Scientist: What is the target, and where does the binder meet it?

Colleague: It is a protein from Opitutae that contains an AsnC/Lrp transcription regulator ligand binding domain, and our sequence may cover just one domain. The binder is a nanobody, modelled against a mostly helical patch with an adjoining loop. The structures are computed, and every shift in binding we discuss is likewise a prediction, with no measurement behind it.

Scientist: Here is the target sequence: MSQQRPWYTALSSLVVTLVDDREIATRTTQSIAAHPAISVETAIGNYLPVAIEGADARPIHQWIEALPGVRYVDVVFCSTETTSDQLNPASTPHER

And here is the starting nanobody: EVQLVESGGGLVQAGGSLRLSCVASGIDIDGASLAWYRQPPGNERDWVATIYDEKIGYADSVKGRFTVSRDNAKNTLYLQMNSLEPEDTATYYCWDVWNQIWGQGTLVTVSS

A model of the two together, with the target as the first chain:
Amino acid sequence: MSQQRPWYTALSSLVVTLVDDREIATRTTQSIAAHPAISVETAIGNYLPVAIEGADARPIHQWIEALPGVRYVDVVFCSTETTSDQLNPASTPHER
Amino acid sequence: EVQLVESGGGLVQAGGSLRLSCVASGIDIDGASLAWYRQPPGNERDWVATIYDEKIGYADSVKGRFTVSRDNAKNTLYLQMNSLEPEDTATYYCWDVWNQIWGQGTLVTVSS
Repeated sequence: MSQQRPWYTALSSLVVTLVDDREIATRTTQSIAAHPAISVETAIGNYLPVAIEGADARPIHQWIEALPGVRYVDVVFCSTETTSDQLNPASTPHER
Repeated sequence: EVQLVESGGGLVQAGGSLRLSCVASGIDIDGASLAWYRQPPGNERDWVATIYDEKIGYADSVKGRFTVSRDNAKNTLYLQMNSLEPEDTATYYCWDVWNQIWGQGTLVTVSS
């Protein structure tokens, strides 16, 4: 029987609401984009779409919230299952 | 040129306390965005805490046990670590979020 460990196939999608100050928002976006488990998409206004892959999303979420240019973080989708049968592309966002 | 120098690491018993310092030069820490990270032996650096103005955030693993503070007169960032556990053993680094500069690190060893 093999040892169970968290699979890095977990995927989370967040929307980060940035501050209005353009310089702080830009620097903050650069910090987020530099994280190895994060992919960012093009911001629309102050909303920055963020995907987290291959890592536990909870510590990364808290880290993002603490950044100087972050006003609020909304979770759009979060995979919390440790089994491989819980990939849900149907965008039914729910947390247990 | 921005430089960060950590100090205050050492050997401490589980349950004990330790205060780390990060002395900054080349910037005023009043208004800076600064963070603490730690790198356990053989592992990657983990975020510990970030401070910017009145905004402070902590990783769940240290919340309630670690406190970040500043002394603007000494241009120094502090990390007060209480109720230390062996899993807190790591090299602790100060990080300047804006300038993207690491300090050299200070080693904390927590023995059981």

Counting straight along each chain, without an antibody numbering scheme, which residues meet?

Colleague: The target offers I24, R27, T28, S31, Q62, W63, E65 and A66 in helices, and L67, P68 and V70 in a loop. In the nanobody's framework, Y37 hydrogen bonds to W63, W47 lies against Q62, W63 and A66, and D60 hydrogen bonds to Q62. S33 in CDR1 and Y52 in CDR2 rest on P68. Also in CDR2, T50 and K55 contact A66, and K55 hydrogen bonds to the target's backbone. W98 in CDR3 sits against I24, R27 and P68.

Scientist: Take that design as the reference, which changes whenever a mutant beats it. What does the replacement Y52K in CDR2 do?

Colleague: The modelled interface deteriorates sharply. The tyrosine rests on the target's P68, whereas the lysine mutant has no reliable pose. Proline rings pair well with aromatic faces, so a flexible, charged chain is probably a poor substitute.

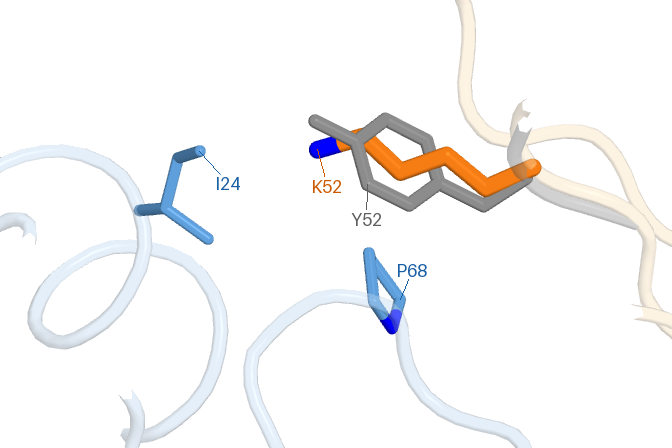
Y52K laid onto the reference pose near I24 and P68, with the old side chain gray, the new one orange and target residues blue. The close-ups each come from a single predicted structure, whose polar contacts are dashed; the text counts only contacts that most of the models share.

Scientist: What about S33G, in CDR1?

Colleague: Predicted affinity is essentially unchanged. Serine sits against the target's P68, and glycine only grazes it, which suggests that the serine side chain contributes little. The reference keeps S33.

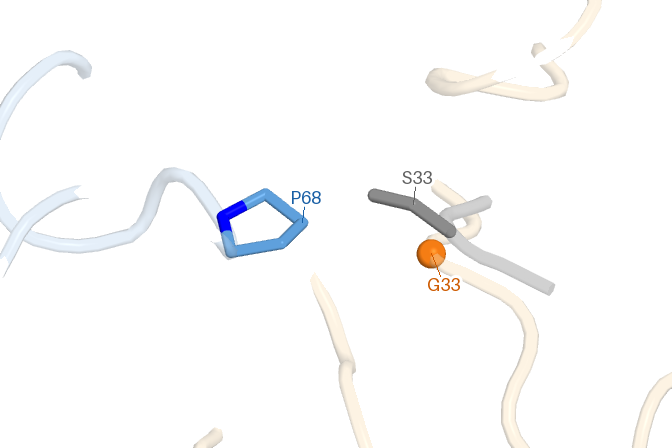
S33G beside the target's P68.

Scientist: And S33R at the same position?

Colleague: That brings a large decrease in predicted affinity. Serine's contact with P68 gives way to a complex that cannot be modelled with confidence. Arginine is long and charged, and probably cannot be accommodated so close to the target's loop.

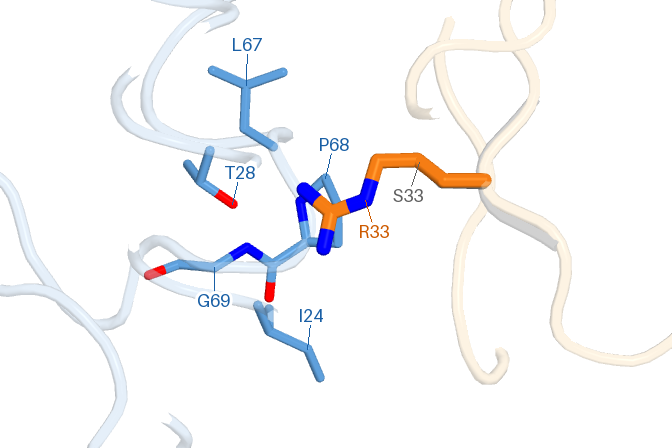
S33R laid onto the reference pose, with the target's I24, T28, L67, P68 and G69.

Scientist: How does K55R in CDR2 fare?

Colleague: The modelled interface deteriorates badly. Lysine lies along the target's A66 and hydrogen bonds to the backbone of E65, L67 and V70, while arginine yields no dependable pose. Both are positive, so shape is the likely issue: lysine's compact ammonium tip can sit among several carbonyl oxygens in a way that a broad, flat guanidinium group may not.

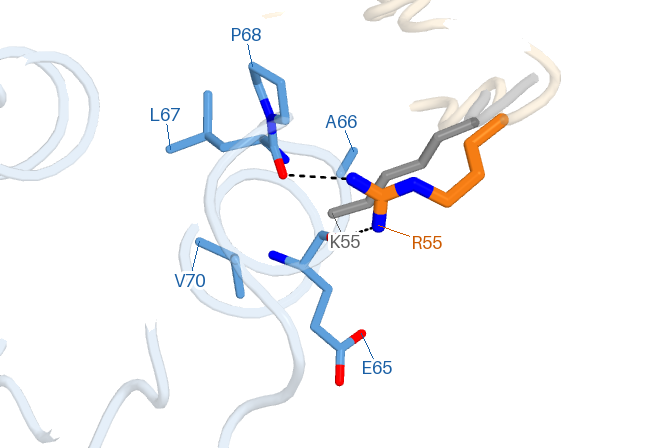
K55R among the target's E65, A66, L67, P68 and V70.

Scientist: What happens with V97I, in CDR3?

Colleague: Predicted affinity increases. Valine only brushes the target's S31 and L67, but isoleucine settles against P68, and the nanobody's W98 gains a contact with T28. The extra carbon plausibly fills a nonpolar gap while preserving the branched shape. This mutant becomes the reference.

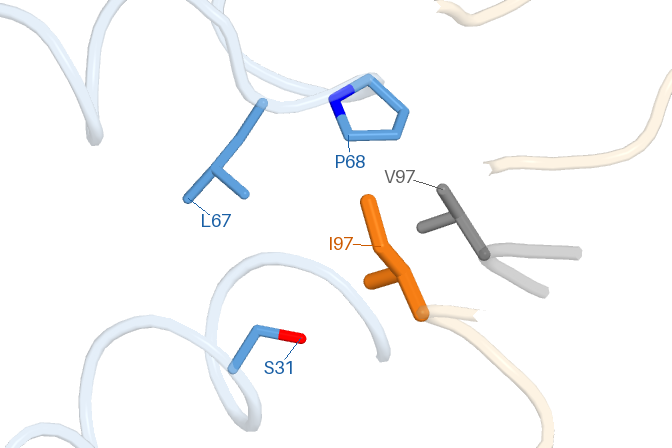
V97I with the target's S31, L67 and P68.

Scientist: With I97 in place, what does S33A do?

Colleague: The modelled interface improves. In this reference serine hardly reaches the target's P68, whereas alanine makes proper contact, although the nanobody's W98 loses its contact with T28. Given the glycine and arginine results, I infer that a small nonpolar group suits this spot. The reference now carries V97I+S33A.

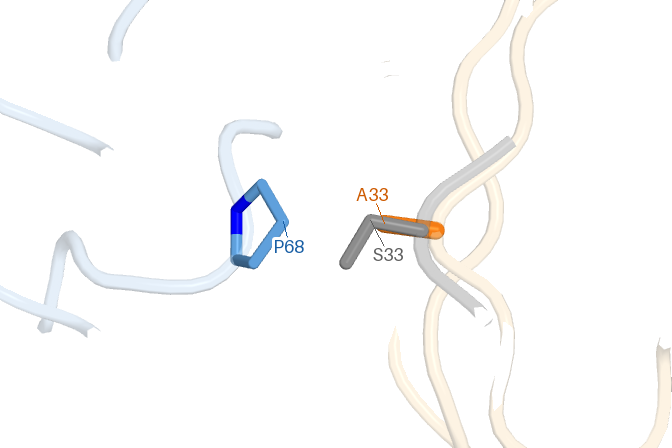
S33A next to the target's P68.

Scientist: How about W98D, in CDR3?

Colleague: Predicted affinity decreases steeply. In the reference, tryptophan spans the target's I24, R27 and P68, and its backbone hydrogen bonds to R27. With aspartate, no trustworthy pose emerges. An acid could in principle pair with R27, but it presumably cannot make up for losing so much nonpolar surface.

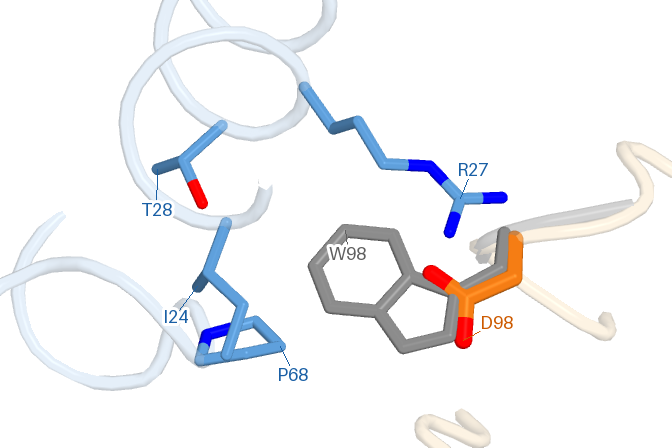
W98D laid onto the reference pose near the target's I24, R27, T28 and P68.

Scientist: And W98H?

Colleague: Here too the modelled interface deteriorates greatly, and the mutant cannot be placed with confidence. Histidine is aromatic, but smaller and more polar than tryptophan. It probably cannot bridge from the target's I24 and R27 across to P68.

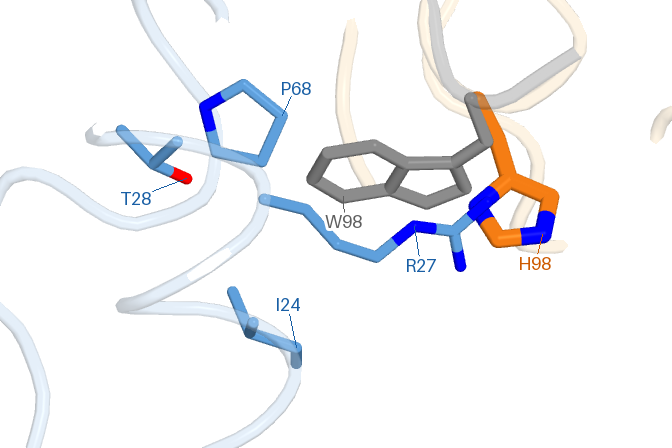
W98H laid onto the reference pose, with the target's I24, R27, T28 and P68.

Scientist: What comes of Y52L, in CDR2?

Colleague: A large decrease in predicted affinity. Tyrosine's contact with the target's P68 is exchanged for an uncertain pose. Leucine is hydrophobic but has no flat face, so nonpolar character alone does not seem to be enough.

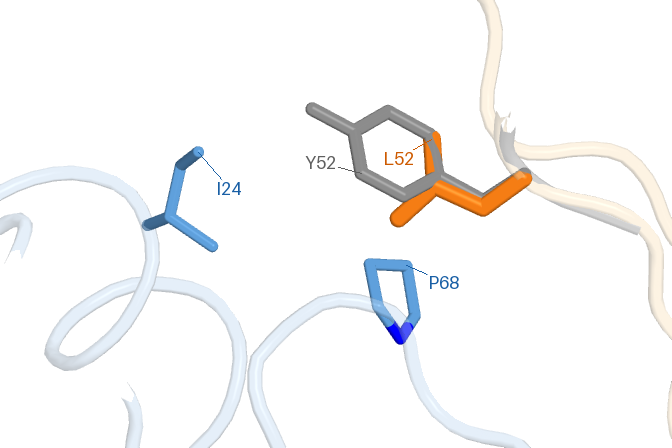
Y52L laid onto the reference pose near the target's I24 and P68.

Scientist: What is the effect of Y58N, also in CDR2?

Colleague: The modelled interface holds about steady. Tyrosine and asparagine both just skim the target's Q62, so this ring apparently has little to contribute. Y58 stays in the reference.

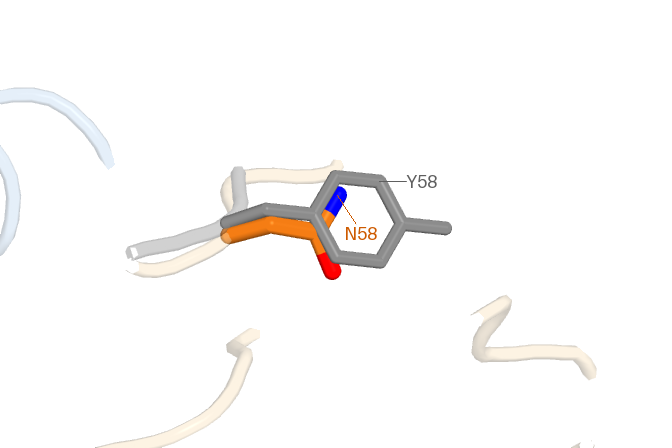
Y58N, with no target residue close enough to be drawn.

Scientist: And Q100K, in CDR3?

Colleague: Predicted affinity increases, and this mutant takes over as the reference, with V97I+S33A+Q100K. Neither glutamine nor lysine keeps a consistent contact with the target, so the contacts do not explain the gain. An effect on overall charge or on the shape of CDR3 is conceivable, but that is a guess.

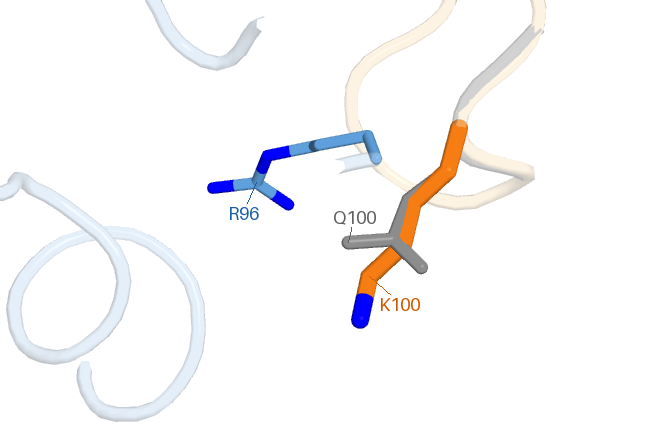
Q100K with the target's R96, the old binder laid onto the new pose.

Scientist: What does G31T do in CDR1?

Colleague: There is no appreciable change in predicted affinity. Neither residue engages the target in a lasting way, and the loop seems to tolerate the added side chain. The reference retains G31.

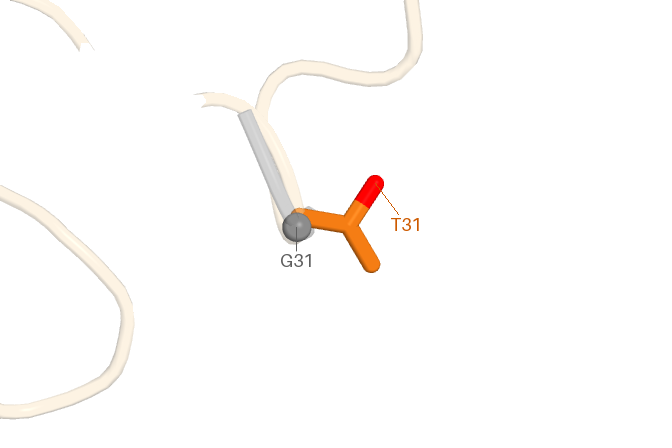
G31T, with no target residue near enough to be shown.

Scientist: How does Y52I turn out?

Colleague: The modelled interface deteriorates severely. Where tyrosine lies against the target's P68, isoleucine leaves the complex without a credible pose. Isoleucine suits that proline from the nanobody's position 97, but from position 52 its branched shape apparently cannot stand in for a ring.

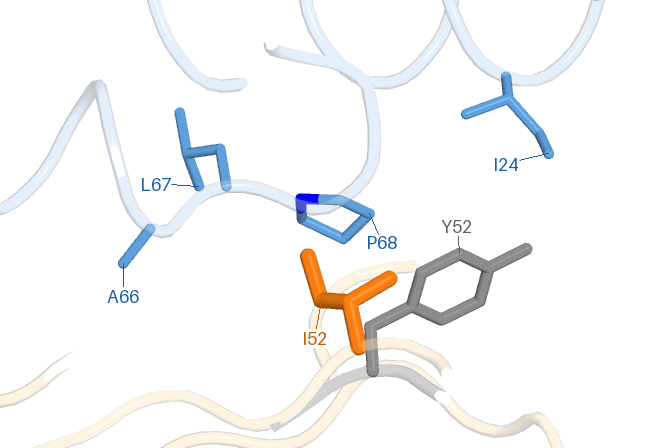
Y52I laid onto the reference pose, with the target's I24, A66, L67 and P68.

Scientist: And Y52D?

Colleague: Predicted affinity decreases by a wide margin. Yet aspartate still contacts the target's P68. The mutant even recovers two contacts that have lapsed in the current reference: A33 against P68, and the backbone hydrogen bond from W98 to R27. The contacts alone do not account for the result, though putting a charge against a nonpolar ring may be costly.

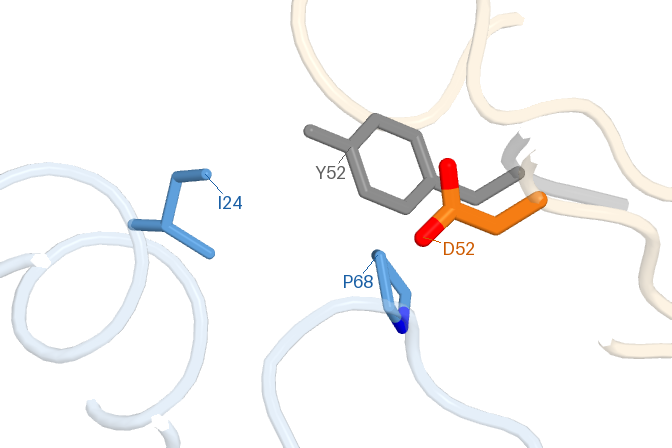
Y52D beside the target's I24 and P68.

Scientist: What about Y52A?

Colleague: The modelled interface deteriorates, though less than with the other replacements here. Alanine still reaches the target's P68, and the nanobody's W98 picks up T28, but I97 loses its contact with P68. Perhaps alanine simply gives up the ring, while the others also bring an awkward shape or a charge. The reference keeps its tyrosine.

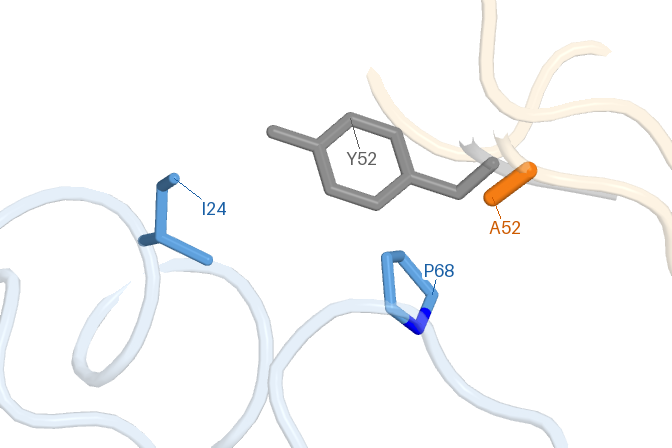
Y52A near the target's I24 and P68.

Scientist: What happens with G57S, in CDR2?

Colleague: Predicted affinity decreases drastically. Glycine makes only a glancing contact with the target's A66, yet the serine mutant has no convincing pose. There may be no room for a side chain, or CDR2 may need a backbone conformation that glycine adopts most easily.

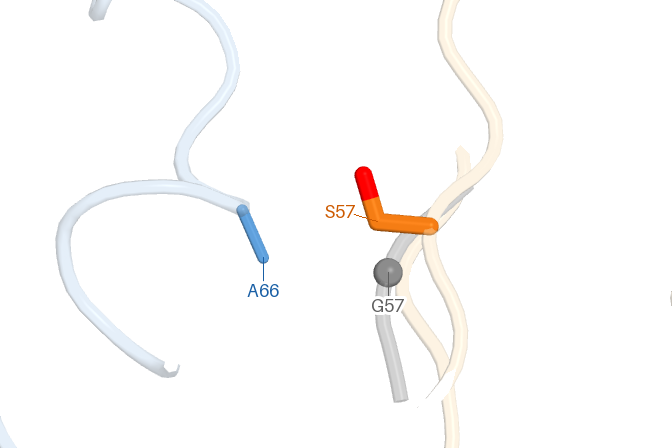
G57S next to the target's A66.

Scientist: Which design comes out best overall?

Colleague: The one with S33A+V97I+Q100K. Its predicted affinity is greatly increased over the start, although confidence in the modelled interface is only moderate. Its sequence is: EVQLVESGGGLVQAGGSLRLSCVASGIDIDGAALAWYRQPPGNERDWVATIYDEKIGYADSVKGRFTVSRDNAKNTLYLQMNSLEPEDTATYYCWDIWNKIWGQGTLVTVSS

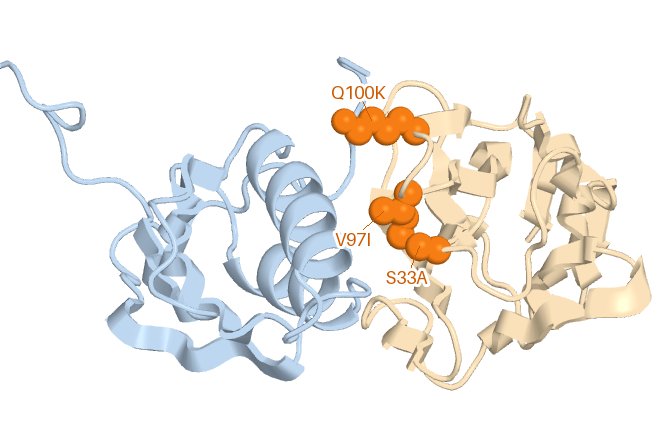
The whole final complex, with the target pale blue, the nanobody pale orange and the side chains that differ from the start as orange spheres.

Scientist: So what does this target want from a binder?

Colleague: The predictions favor surrounding the target's P68 with aromatic and nonpolar side chains: tyrosine at the nanobody's position 52, isoleucine at 97, and tryptophan at 98, which also covers I24 and R27. They favor a small alanine at 33, though its contact with P68 is not steady in the final model. Lysine is preferred at 55, where it bonds to the backbone of E65, L67 and V70, and glycine at 57. Lysine at 100 also helps, for unclear reasons. The nanobody's Y37, W47, T50 and D60 hold the target's Q62, W63 and A66, but no mutant tests them, while positions 31 and 58 each tolerate the one replacement tried.

The predictions argue against placing charged residues on P68, giving up the ring at 52, shrinking the tryptophan at 98, using arginine at 33 or 55, and adding a side chain at 57.